# Fitting a nanobody to a DUF771 protein

How do you grip a surface where acidic side chains, exposed backbone and greasy patches sit side by side? Covering the greasy parts pays, but burying a polar group without a partner costs. That is the problem posed by this loop-rich site on a DUF771 domain-containing protein from Lactococcus.

Here is the target: MEQQMLTAQVTLVIPEDKVLIDKVEYQELKKSHLVTIDSMQEFCSYAGWSPDTMTKILLKPSIRNSIDIERNEEGWAYYGLGQGNHWWFLAEQAMDFIKNDLKKYIGK

And here is our starting nanobody: QVQLQESGGGLVQAGGSLRLSCVASGRSISNDLVVWFRQAPGKERKFVAAIDGSRIFYAESVKGRFTISRDNAKNTVHLQMNSLKPEDTAVYYCHSVSRETSKQYWGKGTQVTVSS

Backbone model:
Amino acid sequence: MEQQMLTAQVTLVIPEDKVLIDKVEYQELKKSHLVTIDSMQEFCSYAGWSPDTMTKILLKPSIRNSIDIERNEEGWAYYGLGQGNHWWFLAEQAMDFIKNDLKKYIGK
Amino acid sequence: QVQLQESGGGLVQAGGSLRLSCVASGRSISNDLVVWFRQAPGKERKFVAAIDGSRIFYAESVKGRFTISRDNAKNTVHLQMNSLKPEDTAVYYCHSVSRETSKQYWGKGTQVTVSS
């Protein structure tokens, strides 16, 4: 006994205040509008690294002295705001670090 | 030109209170991350308190004694400092970060001296 099949063409209306885009395009647009990164978990999600590995890198004295806002007025990383050591980052500098500088510090 | 100006510092006896203010001019800081740092002579600058929207953070050494607050109508952030101790003696700096541009701003600092 063969199963009968019906094919239907369905038209979906995209509301005027919405657009349909690829998930990859959405993620790239989201990254391009970042101004702040409000956690180590979020920062690591962009780098593709574990929080443990990233923390070890960021605690290296040469890196910390350059990026920690407590140690450098031009820093972009806030090492442990308050109890629980909450991490906070300026996104532009943080993403630039991931893209251009992170490899320089890995393996040391 | 954007400026942050701290005020409210001074000399106070241990156990006393001071209220610091950070008034911004040239732009609104209502949506900024605003942070108080302090630096004692010969020491590194240290985090004290921060306000970021509804999130408030305190260094362990000041939790329960200091209160950070925001008055957007006056474009001002306050640090109420109670139960002051000699170890709170430092220059206190206001720092803000624009969520629109990532630009950072620093005040020039206000001296707080707590005598025993």

The structures are modeled, so read every effect on binding as a prediction. Numbering runs sequentially along each chain, without an antibody scheme.

At the outset, the binder's framework meets target Ile69, Glu70 and Glu73, its CDR2 lies by Asp38 and Trp88, and its CDR3 reaches Val35 and Leu90. Each candidate is built from the best design so far, the reference, and replaces it only by ranking higher. Mutations always belong to the binder.

## p.Arg55Ile + p.Phe57Tyr + p.Val97Thr

This candidate ranks far lower than the start. It cannot be placed reliably, so we can only reason from the old contacts. Isoleucine cannot keep CDR2 Arg55's salt bridge to target Asp38. The other mutations add hydroxyls where binder Phe57 meets target Leu81 and His86, and where binder Val97 meets target Trp88 and Leu90.

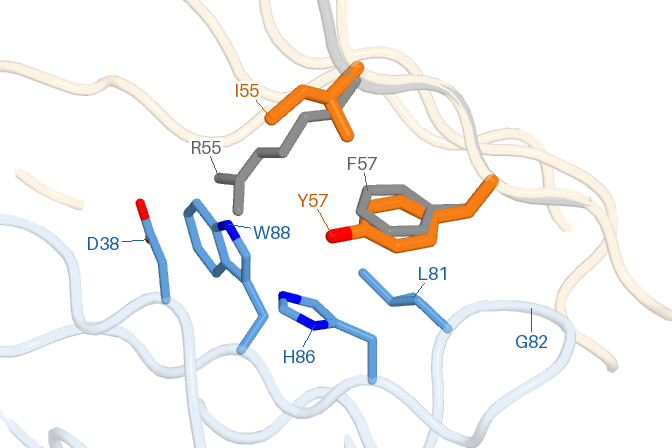
p.Phe57Tyr + p.Arg55Ile laid onto the earlier pose, with old side chains gray, new ones orange, and target residues including Asp38, Leu81 and His86 blue. Here and below, any dashes link polar atoms that lie close in one sampled model; a bond that most other predictions lack is treated as absent in the text.

## p.Phe57Met + p.Ala59Ser + p.Ser102Ile

Here the result ranks lower. In CDR2, Met57 trades target Leu81 for Trp88, and Ser59 only grazes target Asn85. In CDR3, Ile102 rests against target Glu92, giving up serine's hydrogen bond to the target's Val35 backbone. Contacts shift in the framework too, so the cause is unclear.

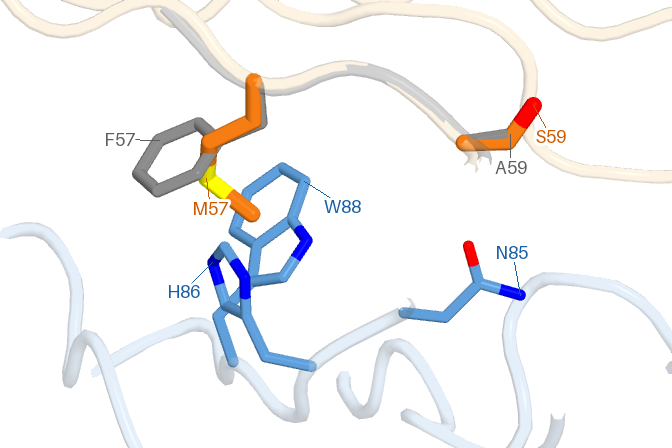
p.Phe57Met + p.Ala59Ser by target Asn85, His86 and Trp88, with the old binder laid onto the new pose.

## p.Val97Ala + p.Ser98Trp + p.Ser102Gly

These CDR3 mutations rank lower. Ala97 keeps target Leu90 but loses Trp88, while the bulky binder Trp98 finds no lasting partner. Gly102 makes a backbone hydrogen bond to target Gln93, replacing serine's bond to target Val35. Thinner hydrophobic packing may be the cost.

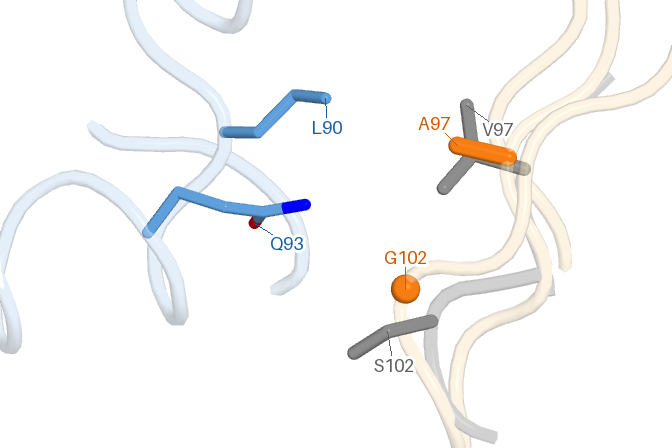
p.Ser102Gly + p.Val97Ala by target Leu90 and Gln93, with the old binder laid onto the new pose.

## p.Ala50Trp + p.Asp52Gln + p.Phe57Leu

This CDR2 combination ranks higher and becomes the reference. Where Ala50 had no lasting partner, Trp50 lies against target Trp88, and Leu57 joins it there, leaving Leu81 and His86. Binder Asp52 hydrogen-bonded to Trp88 but sat near the target's like-charged Asp38; neutral Gln52 leans on target Val35 instead. Better packing and less repulsion are both plausible, and we cannot separate them.

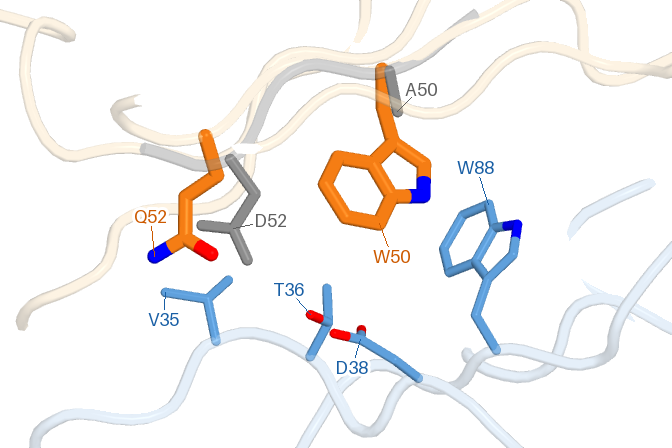
p.Asp52Gln + p.Ala50Trp by target Val35, Asp38 and Trp88, with the old binder laid onto the new pose.

## p.Arg55Ile + p.Leu57Ile + p.Arg99Phe

The candidate ranks far lower. Ile55 abandons the salt bridge to target Asp38, and Ile57 slips from target Trp88 to His86. In CDR3, Phe99 keeps arginine's contact with target Val35 and adds His33, which apparently cannot make up for the CDR2 losses.

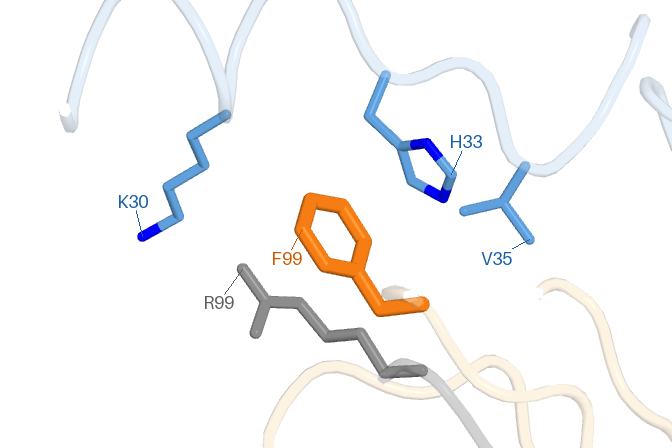
p.Arg99Phe beside target Lys30, His33 and Val35.

## p.Trp50Ala + p.Gln52Leu

With this pair, the design ranks far lower, and no dependable binding geometry emerges. Alanine removes the ring that lay against target Trp88, and leucine replaces the polar amide beside target Val35. Either could be responsible.

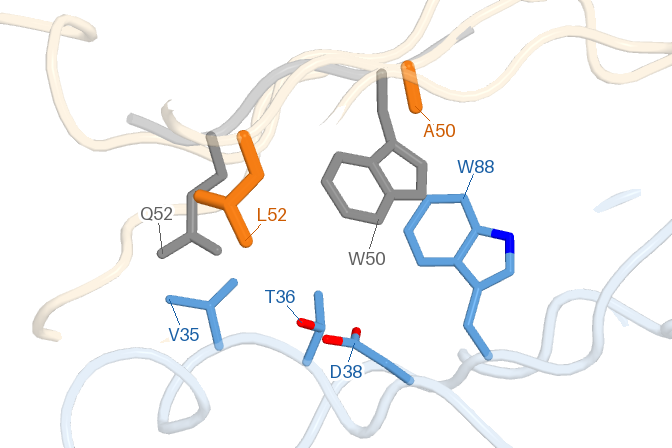
p.Gln52Leu + p.Trp50Ala near target Val35, Asp38 and Trp88.

## p.Ala59His + p.Arg99Val

This pair ranks higher, and we carry both mutations forward. In CDR2, His59 settles against target Asn85, which alanine only brushed. In CDR3, Val99 keeps target Val35 and adds His33. The closer fit may outweigh the loss of binder Ser102's hydrogen bond to target Glu92.

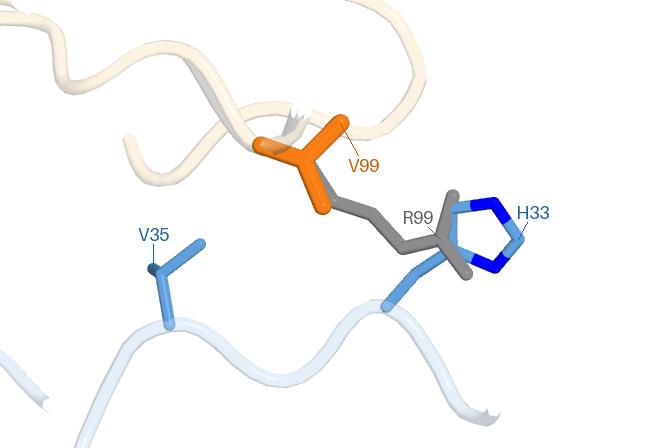
p.Arg99Val beside target His33 and Val35.

## p.Gln52Lys + p.Gln104Glu

Now we get a candidate that ranks far lower. Lys52 does gain a salt bridge to target Asp38 and a hydrogen bond to Thr36, but it leaves His33 and Val35, while binder Arg55 loses its own bond to Thr36. In CDR3, Glu104 swaps a hydrogen bond to the target's Gly75 backbone for one to Gln93. Its negative charge probably suits the nearby acidic loop poorly.

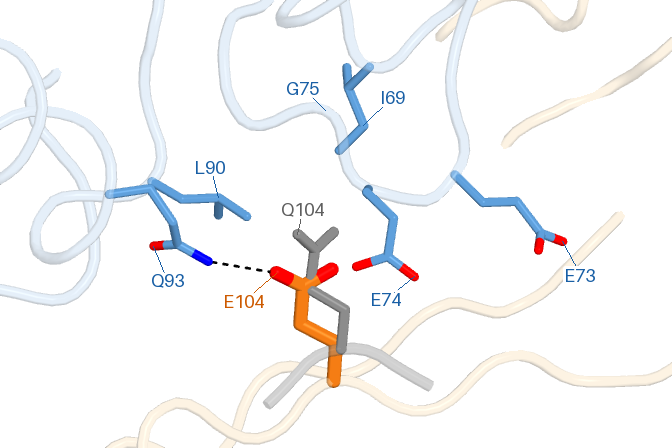
p.Gln104Glu near target Glu73, Glu74, Gly75 and Gln93.

## p.Val35Trp + p.Arg55His + p.Ser102Glu

Far lower is where this candidate ranks, and its placement is too uncertain to read contacts from. In CDR1, tryptophan could crowd the spot where the binder's Val35 touches target Trp88. His55 is shorter than arginine and mostly neutral, a doubtful partner for target Asp38. Glu102 would put an acid beside target Glu92.

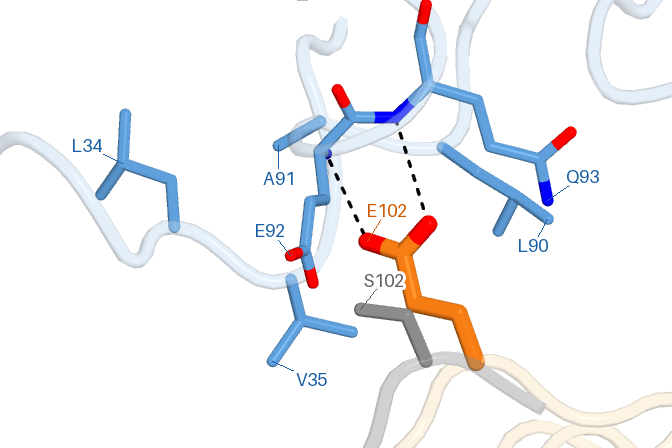
p.Ser102Glu near target Val35, Glu92 and Gln93.

## p.Val99His + p.Ser102Tyr + p.Gln104Arg

This CDR3 set ranks higher, giving us a new reference. Gln104 hydrogen-bonded to the target's Gly75 backbone; Arg104 extends that to the backbone of Glu73 and Glu74, while keeping Leu90. A long, positive hydrogen-bond donor is a natural match for an acidic loop. Tyr102 gives up a bond to target Gln93 but spans Val35 and Glu92, and binder Trp50 now reaches target Asp38. His99 makes less contact than valine, so it may be a passenger.

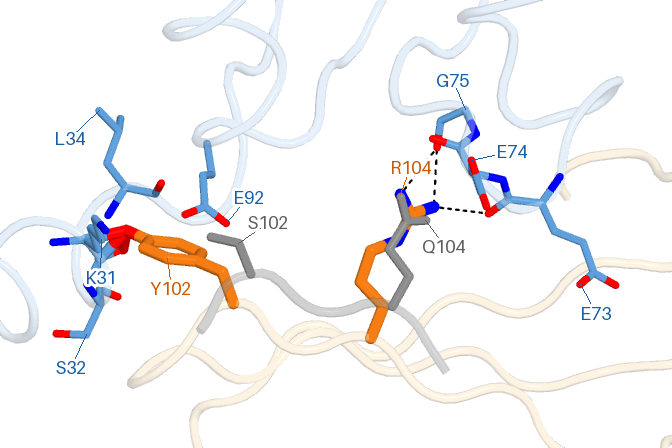
p.Gln104Arg + p.Ser102Tyr by target Glu73, Glu74, Gly75 and Glu92.

## p.Trp50Ala + p.Tyr102Ser + p.Arg104Gln

Restoring these starting residues gives a design that ranks far lower. Ala50 still touches target Trp88 but loses Asp38. Ser102 hydrogen-bonds to target Glu92 and Gln93 but leaves Val35, and Gln104 holds the target's acidic loop only at Gly75. The larger side chains seem to matter, at least collectively.

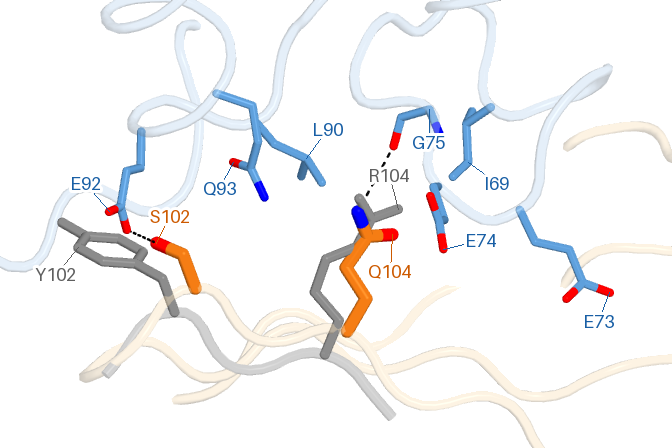
p.Arg104Gln + p.Tyr102Ser near target Glu73, Gly75, Glu92 and Gln93.

## p.Trp50Ile + p.Thr101Arg + p.Arg104Gln

This one ranks far lower, with no trustworthy model of the complex. CDR3 Thr101 only skims target Glu92, and an arginine there might pair with it. But the design also gives up the tryptophan against target Trp88 and the arginine at the acidic loop, which may matter more.

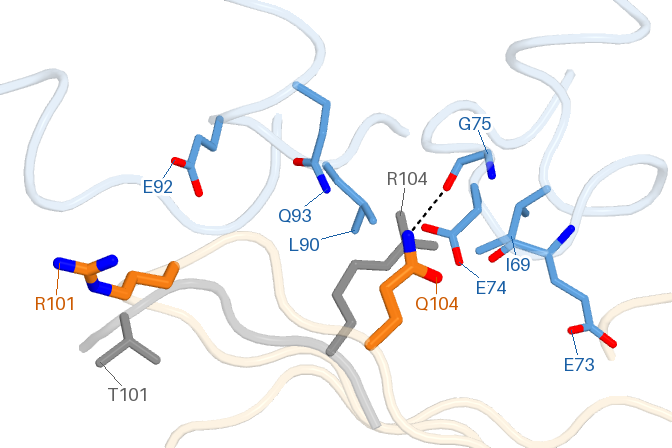
p.Arg104Gln + p.Thr101Arg near target Glu73, Glu74, Gly75 and Glu92.

## p.Trp50Ala + p.His59Ala + p.Tyr102Ser

These reversions rank far lower. Ala50 loses target Asp38, and Ser102 loses target Val35. Ala59 drops histidine's hydrogen bond to target Tyr78 and hardly reaches Asn85. Notice that binder Arg104 is still present, so it cannot sustain the ranking alone.

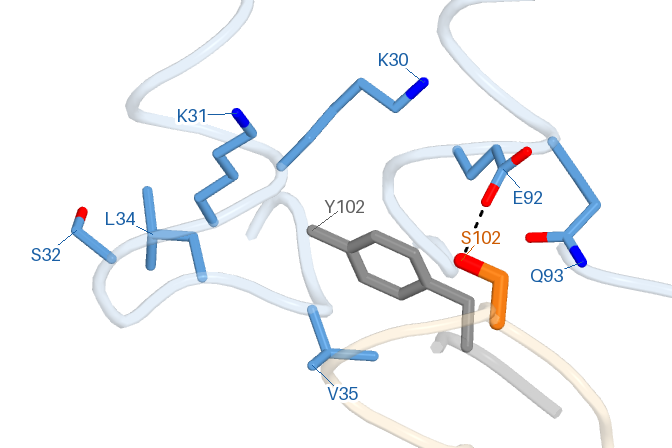
p.Tyr102Ser near target Val35, Glu92 and Gln93.

## p.Glu100Leu + p.Tyr102Gln + p.Arg104Phe

The candidate ranks lower. Phe104 lies against target Glu74, Leu90 and Gln93, but its ring cannot donate arginine's hydrogen bonds. Gln102 keeps target Glu92 and loses Val35. Leu100, replacing a CDR3 glutamate with no lasting partner, just brushes target His33, probably too little to compensate.

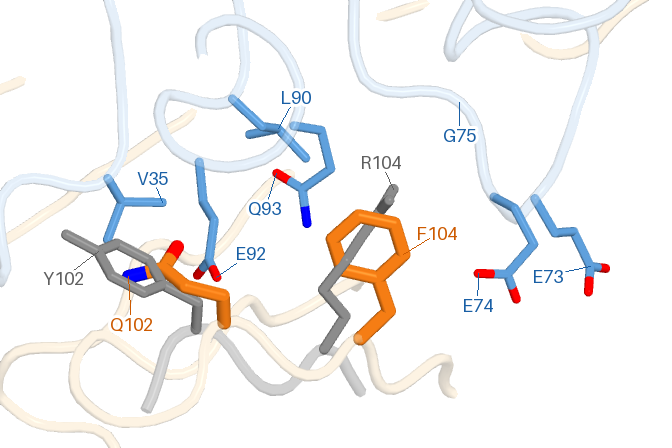
p.Arg104Phe + p.Tyr102Gln near target Val35, Glu74, Leu90 and Glu92.

## p.Trp50Tyr + p.Leu57Val + p.Arg104Tyr

Together, these mutations rank lower. Tyr50 looks a reasonable substitute, keeping target Trp88 and hydrogen-bonding to Asp38. However, the shorter Val57 loses target Trp88, and Tyr104 merely rests on target Glu74, without the backbone bonds or the Leu90 contact. Those losses are the likelier explanation.

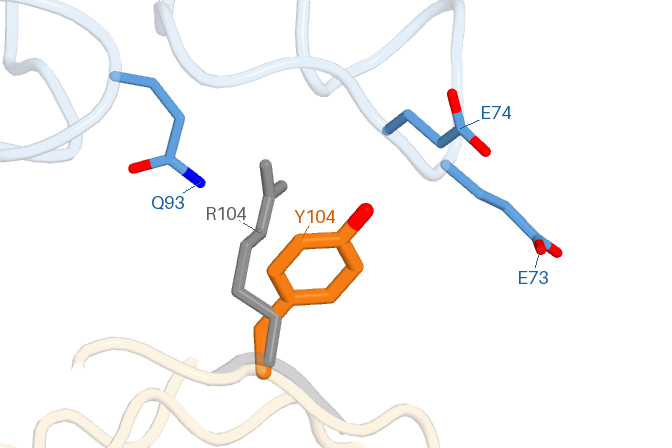
p.Arg104Tyr by target Glu73, Glu74 and Gln93, with the old binder laid onto the new pose.

## p.Val35Ile + p.Tyr102Asp + p.Arg104His

Against the reference, this design ranks lower. Binder Ile35 preserves the contact with target Trp88. Asp102, though, leaves target Val35 and brings a negative charge close to Glu92, while His104 bonds to target Gln93 instead of the acidic loop. Both plausibly worsen the charge match.

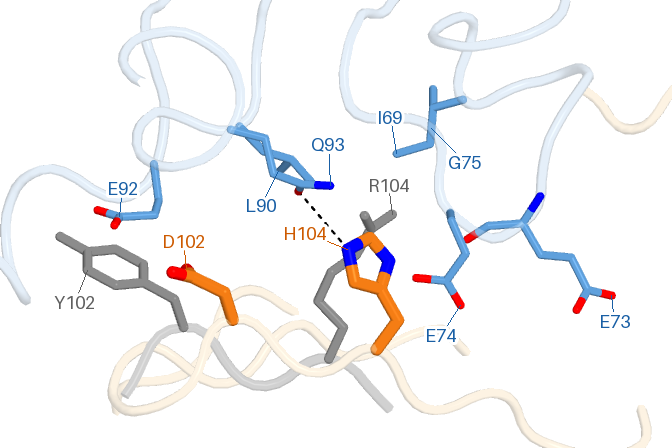
p.Arg104His + p.Tyr102Asp near target Glu73, Glu74, Glu92 and Gln93.

## p.Leu33Glu + p.Gln52Trp + p.Glu100Leu

This combination ranks far lower and yields no convincing arrangement on the target. CDR1 Leu33 normally covers target Val35 and Thr36, where a charge could be costly, and Trp52 might crowd the same patch. Binder Glu100 has no stable contact to lose.

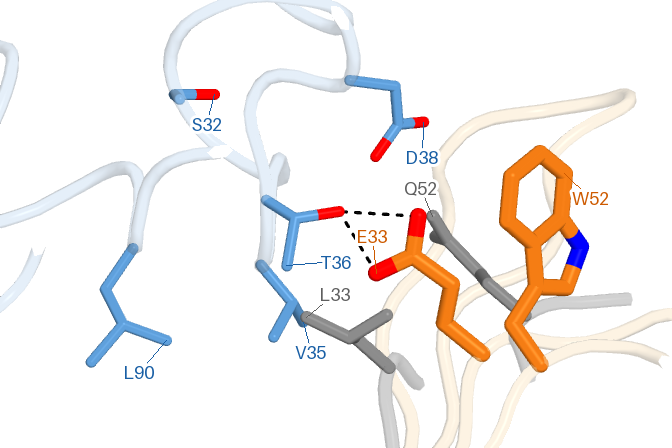
p.Leu33Glu + p.Gln52Trp near target Val35, Thr36 and Asp38.

## p.Gln52Tyr + p.Arg104Tyr

The paired tyrosines rank far lower. Tyr52 touches target Val35 just as glutamine does. Tyr104 again keeps only target Glu74, and new hydrogen bonds from framework Arg45 and Trp106 do not rescue the design. The contacts leave the size of this drop partly unexplained.

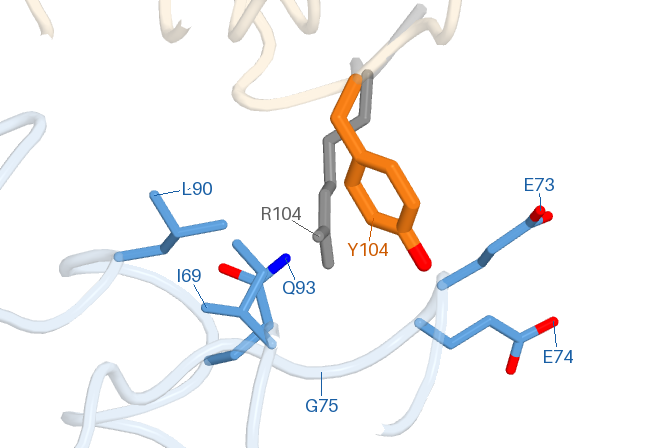
p.Arg104Tyr near target Glu73, Glu74, Gly75 and Leu90.

## The resulting design

Our best design carries p.Ala50Trp + p.Asp52Gln + p.Phe57Leu + p.Ala59His + p.Arg99His + p.Ser102Tyr + p.Gln104Arg. It ranks far higher than the start, and its interface is predicted with confidence.

Here is its sequence: QVQLQESGGGLVQAGGSLRLSCVASGRSISNDLVVWFRQAPGKERKFVAWIQGSRILYHESVKGRFTISRDNAKNTVHLQMNSLKPEDTAVYYCHSVSHETYKRYWGKGTQVTVSS

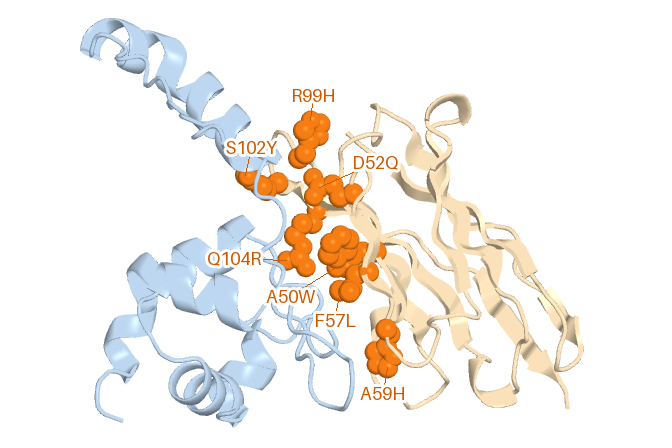
The whole final complex, with the target pale blue, the binder pale orange, and side chains that differ from the start as orange spheres.

## What this target wants

No mutation is tested alone, so these preferences are inferences from combinations.

The predictions favor hydrophobic cover for target Trp88, supplied by binder Trp50, Leu57, Val35 and Phe47. Around target Val35, they favor binder Leu33 and Val97, a neutral glutamine at 52 and an aromatic tyrosine at 102. Binder His59 adds a polar ring that meets target Tyr78 and Asn85.

For the acidic regions, they favor well-placed positive side chains: binder Arg55 at target Asp38, and binder Arg104 along the backbone of target Glu73 to Gly75. The framework completes the interface, with Glu44 and Lys46 pairing with target Arg71 and Glu70, and Phe37, Arg45 and Trp106 lining the same loop.

On this evidence, avoid acids at binder positions 33, 52, 102 and 104, alanine at 50, bulky aromatics at 35 and 52, and replacing either Arg55 or Arg104. And judge any new contact by what it displaces: even a candidate that gains a salt bridge can be predicted to bind less well.